Student: The target is an SseB protein N-terminal domain-containing protein from Streptomyces: MRREFTALLGEFRRTAVLLPLSDDGLPLAGDFGGVRWLYTFSDEAALARFAAARGAADQEWAYERVLGARLLDAVAPALRVPCGMAVDVASPGDELLLPPISGVVPDAVAVDAGAYGEGNEQ

The starting design is a 64-residue minibinder: RLYETFYGEYMTLEEAREIWREAVRILRYILTDPDATEEDFDEWRRKLKKLMGYLVFVTGEEEQ

Computed backbone of the complex, before any changes:
């Protein structure tokens, strides 16, 4: 079971995913559960499905292509809040949620490895 | 407050937070315990699907 999750994580890390940007030029994100979720997409079709689900299919979406490893190892730590990846939201069968825990993000920014214990039991 | 997910389910904010906590707990178990089974992975995926349906409508600001 751990191998199956690790394989999904490894594929994400090797994939240049689309990271939509909000009007401010910052990564499109949603805040839930004390975590900032960056919305990332495997391709433009996946991004379009998400936009349609939000009723924004006609909107022009600015995005960057960013390696998944860079998102997890550099971008998320730079945000200074607990940060995870929500992959292919609104694409049934392709969804992946990568929470900011030890084994997914660097321990320094993992909610379950911090000095304050927030990640210990919730 | 009752929120409709993208998949047509209804949940309160508290229920969504509980599903999130359970999903994180299961994933930590899968990552750290060699006794974790495919049933544990399947349960994590079921909770993930509910959360992803909820996340369709979450914004970069706190939910309303």
């Amino acid at each position: 079971m751990r191998r199956e999750f690790t394989a999904l994580l490894g594929e994400f890390r090797r994939t240049a995913v689309l990271l939509p940007l909000s009007d401010d030029g910052l990564p499109l994100a949603g805040d839930f559960g004390g975590v900032r979720w960056l919305y990332t997409f495997s391709d433009e079709a996946a991004l379009a499905r998400f936009a349609a689900a939000r009723g924004a299919a006609d909107q022009e979406w600015a995005y960057e292509r960013v390696l998944g490893a860079r998102l997890l190892d550099a971008v998320a730590p730079a945000l200074r809040v607990p940060c995870g990846m929500a992959v292919d939201v609104a694409s049934p069968g392709d969804e992946l949620l990568l929470p900011p825990i030890s084994g997914v993000v660097p321990d320094a920014v993992a909610v379950d490895a911090g000095a304050y214990g927030e990640g210990n039991e919730q | 407050r009752l929120y409709e997910t993208f998949y047509g389910e209804y949940m309160t904010l508290e229920e969504a937070r509980e599903i999130w906590r359970e999903a994180v707990r299961i994933l930590r178990y899968i990552l750290t315990d060699p006794d974790a089974t495919e049933e544990d992975f399947d349960e994590w995926r079921r909770k993930l699907k509910k959360l992803m349906g909820y996340l369709v409508f979450v914004t970069g600001e706190e939910e309303q």

How does it sit on the target?

Tutor: The predictions give it no reliable placement. Every structure here is computed, and every verdict on binding comes from a modelled interface rather than a measurement.

Student: The first candidate swaps L27M, E38I and G60L into the binder. What happens?

Tutor: These lie in helix 1, helix 2 and a loop, respectively, with no dependable contacts. Predicted affinity falls. The placement stays uncertain, so contacts cannot explain why. The start remains the template, our best design so far.

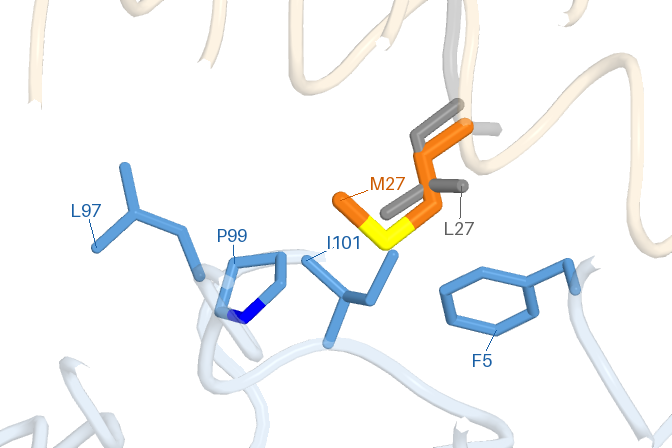
L27M near target F5, P99 and I101, with the old side chain gray, the new one orange and target residues blue. Only one of the repeated predictions is pictured each time, with dashes for its possible hydrogen bonds; the text follows the consensus of the predictions, so the two can differ.

Student: What about M52A, in helix 2?

Tutor: M52 has no trustworthy contacts either. Predicted affinity rises sharply, and this becomes the template. The binder now settles into place, with A52 against target E95. Methionine was probably too bulky to let the helix sit close.

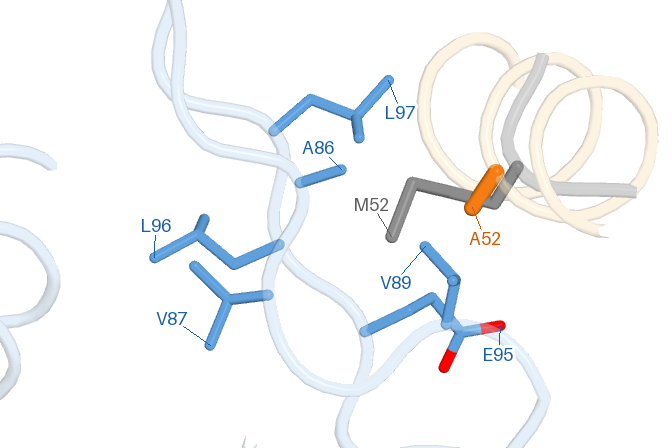
M52A near target V89, E95 and L97.

Student: And Y7W with K49N?

Tutor: Loop residue Y7 rests on target P92 and hydrogen-bonds to target E95, which K49 grazes from helix 2. Predicted affinity falls. N49 keeps that faint touch, but W7 has no stable partner, suggesting that tyrosine's hydroxyl and fit are missed.

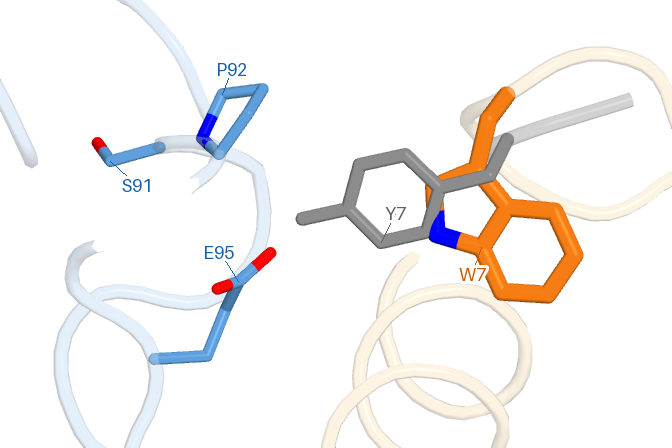
Y7W beside target P92 and E95.

Student: How do A52R and V58Q fare?

Tutor: A52 meets target E95. Loop residue V58 lies against target G30, its backbone hydrogen-bonding to target Y39 and R54. Predicted affinity falls steeply, and the placement becomes unreliable. Arginine may crowd position 52, though either swap could be responsible.

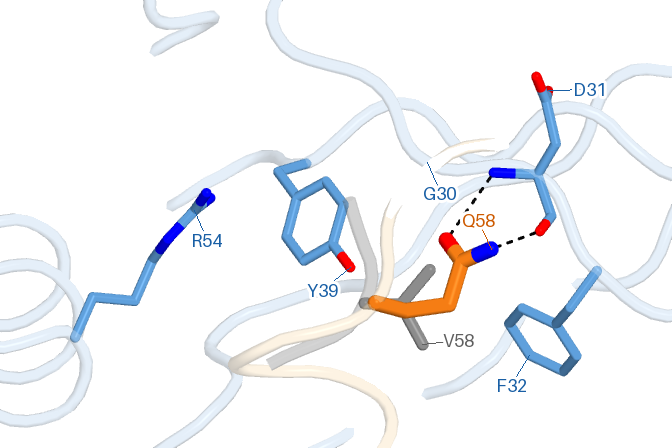
V58Q near target G30, Y39 and R54.

Student: What do T37Y and L55Q do?

Tutor: T37, in a loop, only brushes target M1. L55, in helix 2, nestles among target F32, W37 and L97, with a backbone hydrogen bond to target Y39. There is a large fall in predicted affinity, and no clear pose survives. A polar amide in that greasy cluster is the likelier cause.

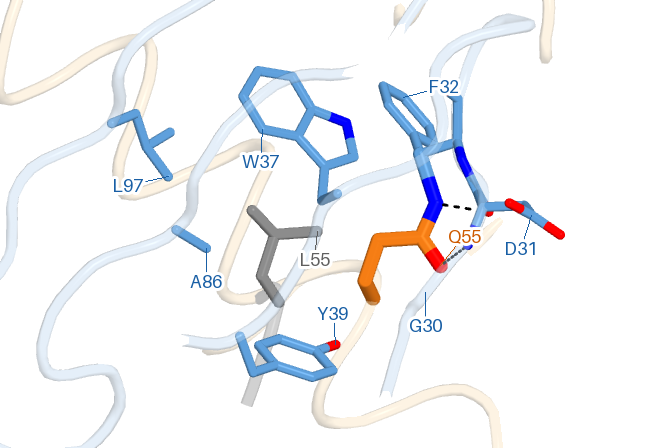
L55Q among target F32, W37 and L97.

Student: What if Y54F removes a hydroxyl from helix 2?

Tutor: Y54 leans on target F32. Predicted affinity holds level, so the template stays. Phenylalanine makes the same contact, which apparently needs only the ring.

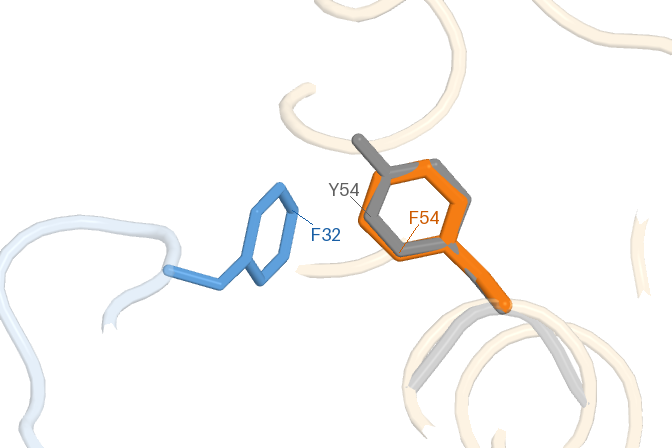
Y54F beside target F32.

Student: And E38M?

Tutor: E38 lies against target M1. Predicted affinity hardly moves. Methionine reaches target E4 as well, but that seems to add little, and the swap is not kept.

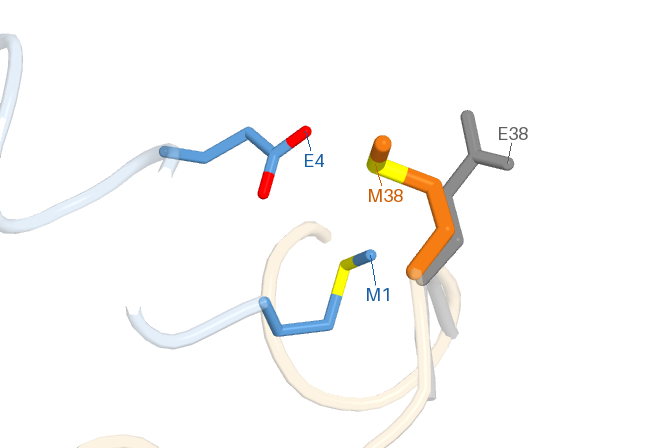
E38M near target M1 and E4.

Student: What about E62Q, in the tail loop?

Tutor: E62 contacts target F32 and hydrogen-bonds to the backbone of target G33. Predicted affinity is essentially unchanged, and the template stands. Q62 has no lasting contact, so those interactions look dispensable.

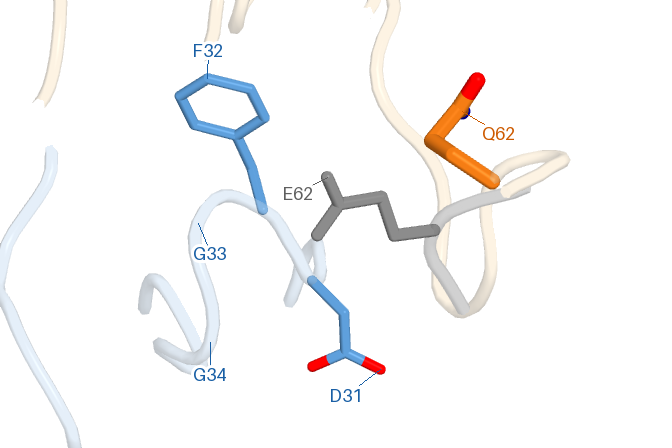
E62Q near target F32 and G33.

Student: The next candidate combines A16V, R28P and F41V.

Tutor: In helix 1, A16 touches target F32 and R28 forms a salt bridge with target D112. In helix 2, F41 covers target M1, E4, F5 and L8. Predicted affinity falls a long way, leaving no credible placement. Proline may disrupt the helix, while valine could crowd position 16 and underfill position 41. Their effects cannot be separated.

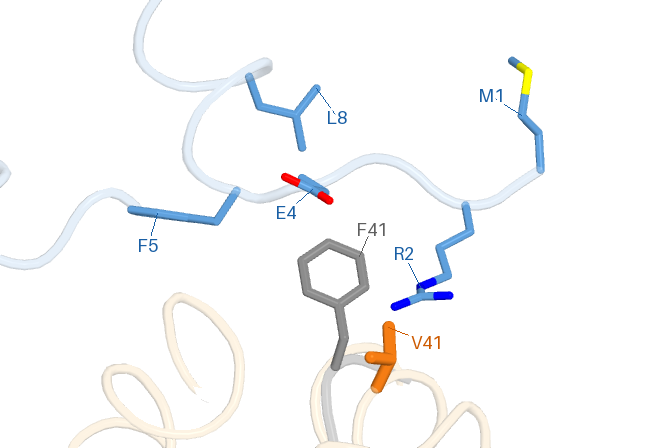
F41V near target M1, E4, F5 and L8.

Student: What if Y54F returns alongside A23L?

Tutor: Y54 meets target F32, while A23, in helix 1, has no steady partner. Predicted affinity rises, and both swaps join the template. F54 keeps its contact, and L23 just reaches target L97, which binder A52 now meets too. Binder W20 gains contact with target V35 and a hydrogen bond to the target G33 backbone, while binder E62 lets go. Since Y54F alone was neutral, leucine probably helps, perhaps by filling a gap.

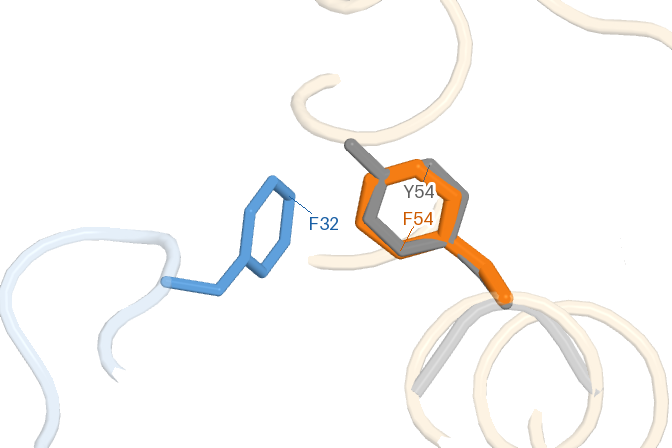
Y54F shown with target F32.

Student: How about L48F?

Tutor: L48, in helix 2, lies across target E95, L96 and L97. Here predicted affinity falls. Phenylalanine misses target L96, and binder E38 loses target M1, so the rigid ring may nudge the helix out of position.

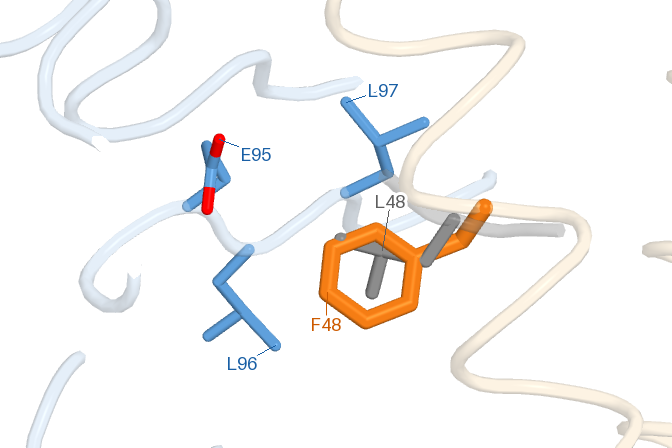
L48F beside target E95, L96 and L97.

Student: And F6K?

Tutor: Loop residue F6 sits against target A53, A90 and P92. The swap brings a fall in predicted affinity. Lysine keeps both alanines but loses the proline, and its charge probably suits this nonpolar patch poorly.

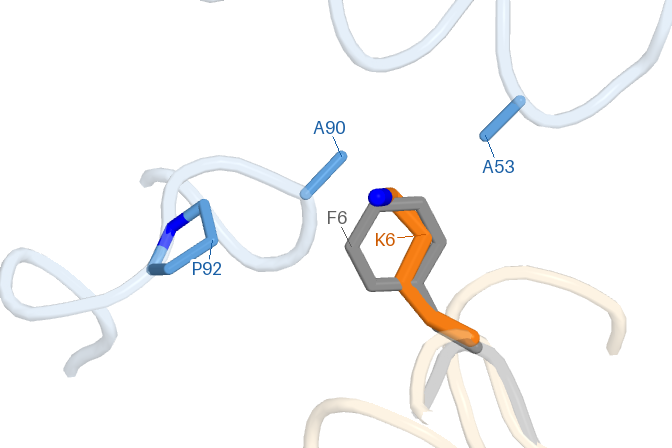
F6K near target A53, A90 and P92.

Student: What comes of W20Y with F57G?

Tutor: W20, in helix 1, contacts target F32, V35, W37 and P99, besides its bond to target G33. F57, in helix 2, touches target A53. Predicted affinity rises, making this the template. Y20 keeps target F32, V35 and W37, while G57 skims target R54. Binder L23, V24 and W44 gain packing against target L97, P99 and L8, respectively. Less bulk may let the helices settle closer, though neither swap is isolated.

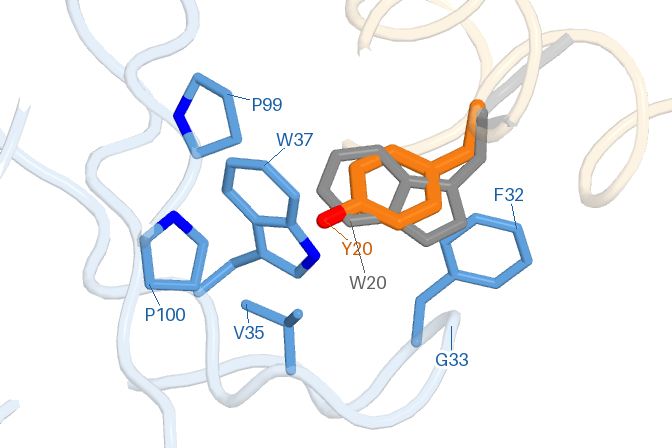
W20Y among target F32, V35, W37 and P99.

Student: Then L23M, G57F and V58L?

Tutor: L23 rests on target L97 and G57 skims target R54. V58 meets target G30, with backbone bonds to target Y39 and R54. Predicted affinity rises again, and all three carry forward. M23 keeps target L97, F57 regains target A53, and L58 retains target G30 and R54 but loses the Y39 bond. Binder W44 adds target L96, while binder A52 and V56 each lose a contact. Overall nonpolar fit may improve, but no single swap can take the credit.

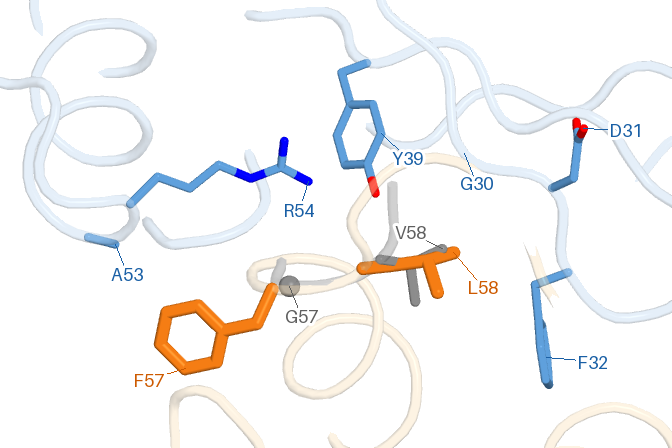
V58L and G57F near target G30, A53 and R54.

Student: What about L31F with L58Y?

Tutor: L31, in helix 1, touches target F5, and L58 has the contacts just described. Predicted affinity falls. Yet F31 adds packing and a backbone hydrogen bond with target R2, while Y58 trades target G30 for F32 and recovers the bond to target Y39. The contacts don't explain this result.

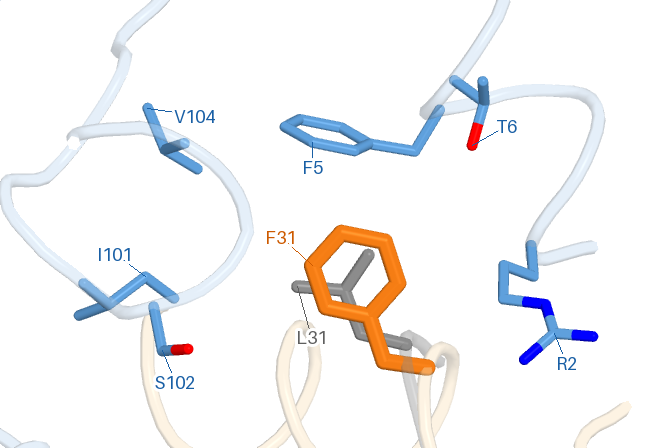
L31F near target R2 and F5.

Student: And A52E with E61R?

Tutor: A52 sits against target V89 and E95, and loop residue E61 grazes target D31. With this pair, predicted affinity falls. R61 merely brushes target D24. E52 meets target A90 and brings its negative charge close to target E95, while binder F6 and Y7 both lose target P92. Repulsion and crowding at 52 are plausible causes.

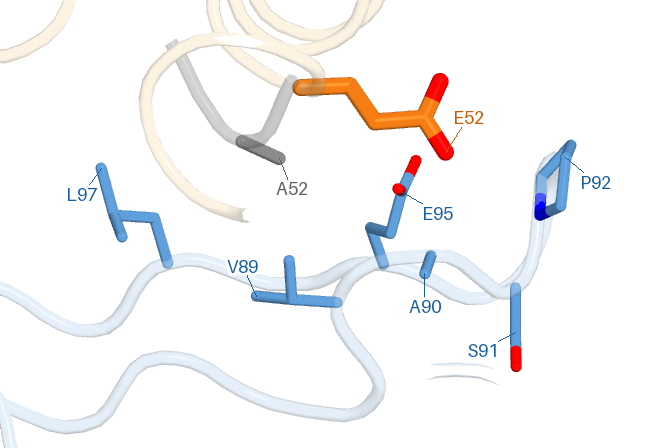
A52E near target V89, A90 and E95.

Student: How do F6L and G60R compare?

Tutor: F6 covers target A53, A90 and P92, while G60 lightly touches target G30 and D31. Predicted affinity stays about level, so neither is kept. L6 retains only target A90. R60 gains a salt bridge to target D24, hydrogen bonds to target S22 and A29, and some packing, but sits near the positive target R36. Gains and losses may cancel.

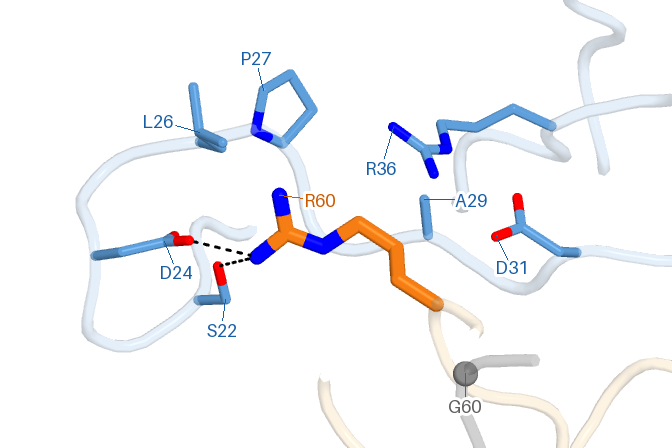
G60R near target S22, D24, A29 and R36.

Student: Which design ranks highest overall?

Tutor: The template carrying W20Y, A23M, M52A, Y54F and V58L relative to the start. Its modelled interface is confident, and its predicted affinity is far higher: RLYETFYGEYMTLEEAREIYREMVRILRYILTDPDATEEDFDEWRRKLKKLAGFLVFLTGEEEQ

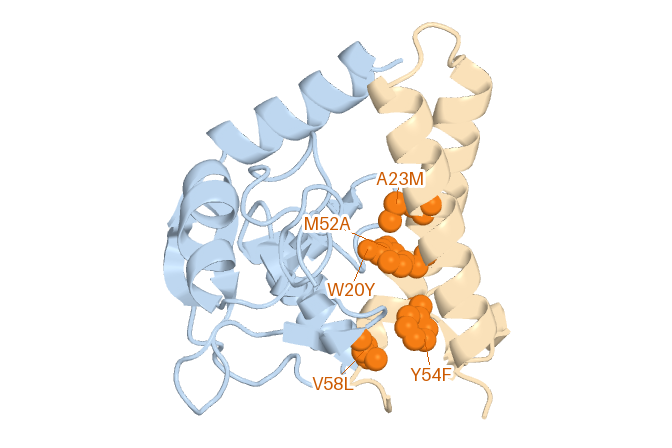
The final complex, with the target pale blue, the binder pale orange and side chains that differ from the start as orange spheres.

Student: So what does this target want from a binder?

Tutor: The predictions favor a broad nonpolar face on two helices. Binder Y20, M23, L48, L51, F54 and L55 cover the patch around target F32, W37 and L97, with rings at 20 and 54 and leucines at 48 and 55. Binder F41 and W44 lay large rings against the target's N-terminal helix, while binder V24 and L27 meet target P99 and I101. At the edges, binder F6 and Y7 provide rings for target P92, and binder R28 pairs with target D112. The binder backbone at 55, 56 and 58 supplies hydrogen bonds to target Y39 or R54.

The clearest predicted preference is a small side chain at binder position 52. The predictions also disfavor lysine at 6 and phenylalanine at 48. Less certainly, because those swaps came in groups, they argue against charge at 52, a polar residue at 55, proline in helix 1 and a smaller side chain at 41.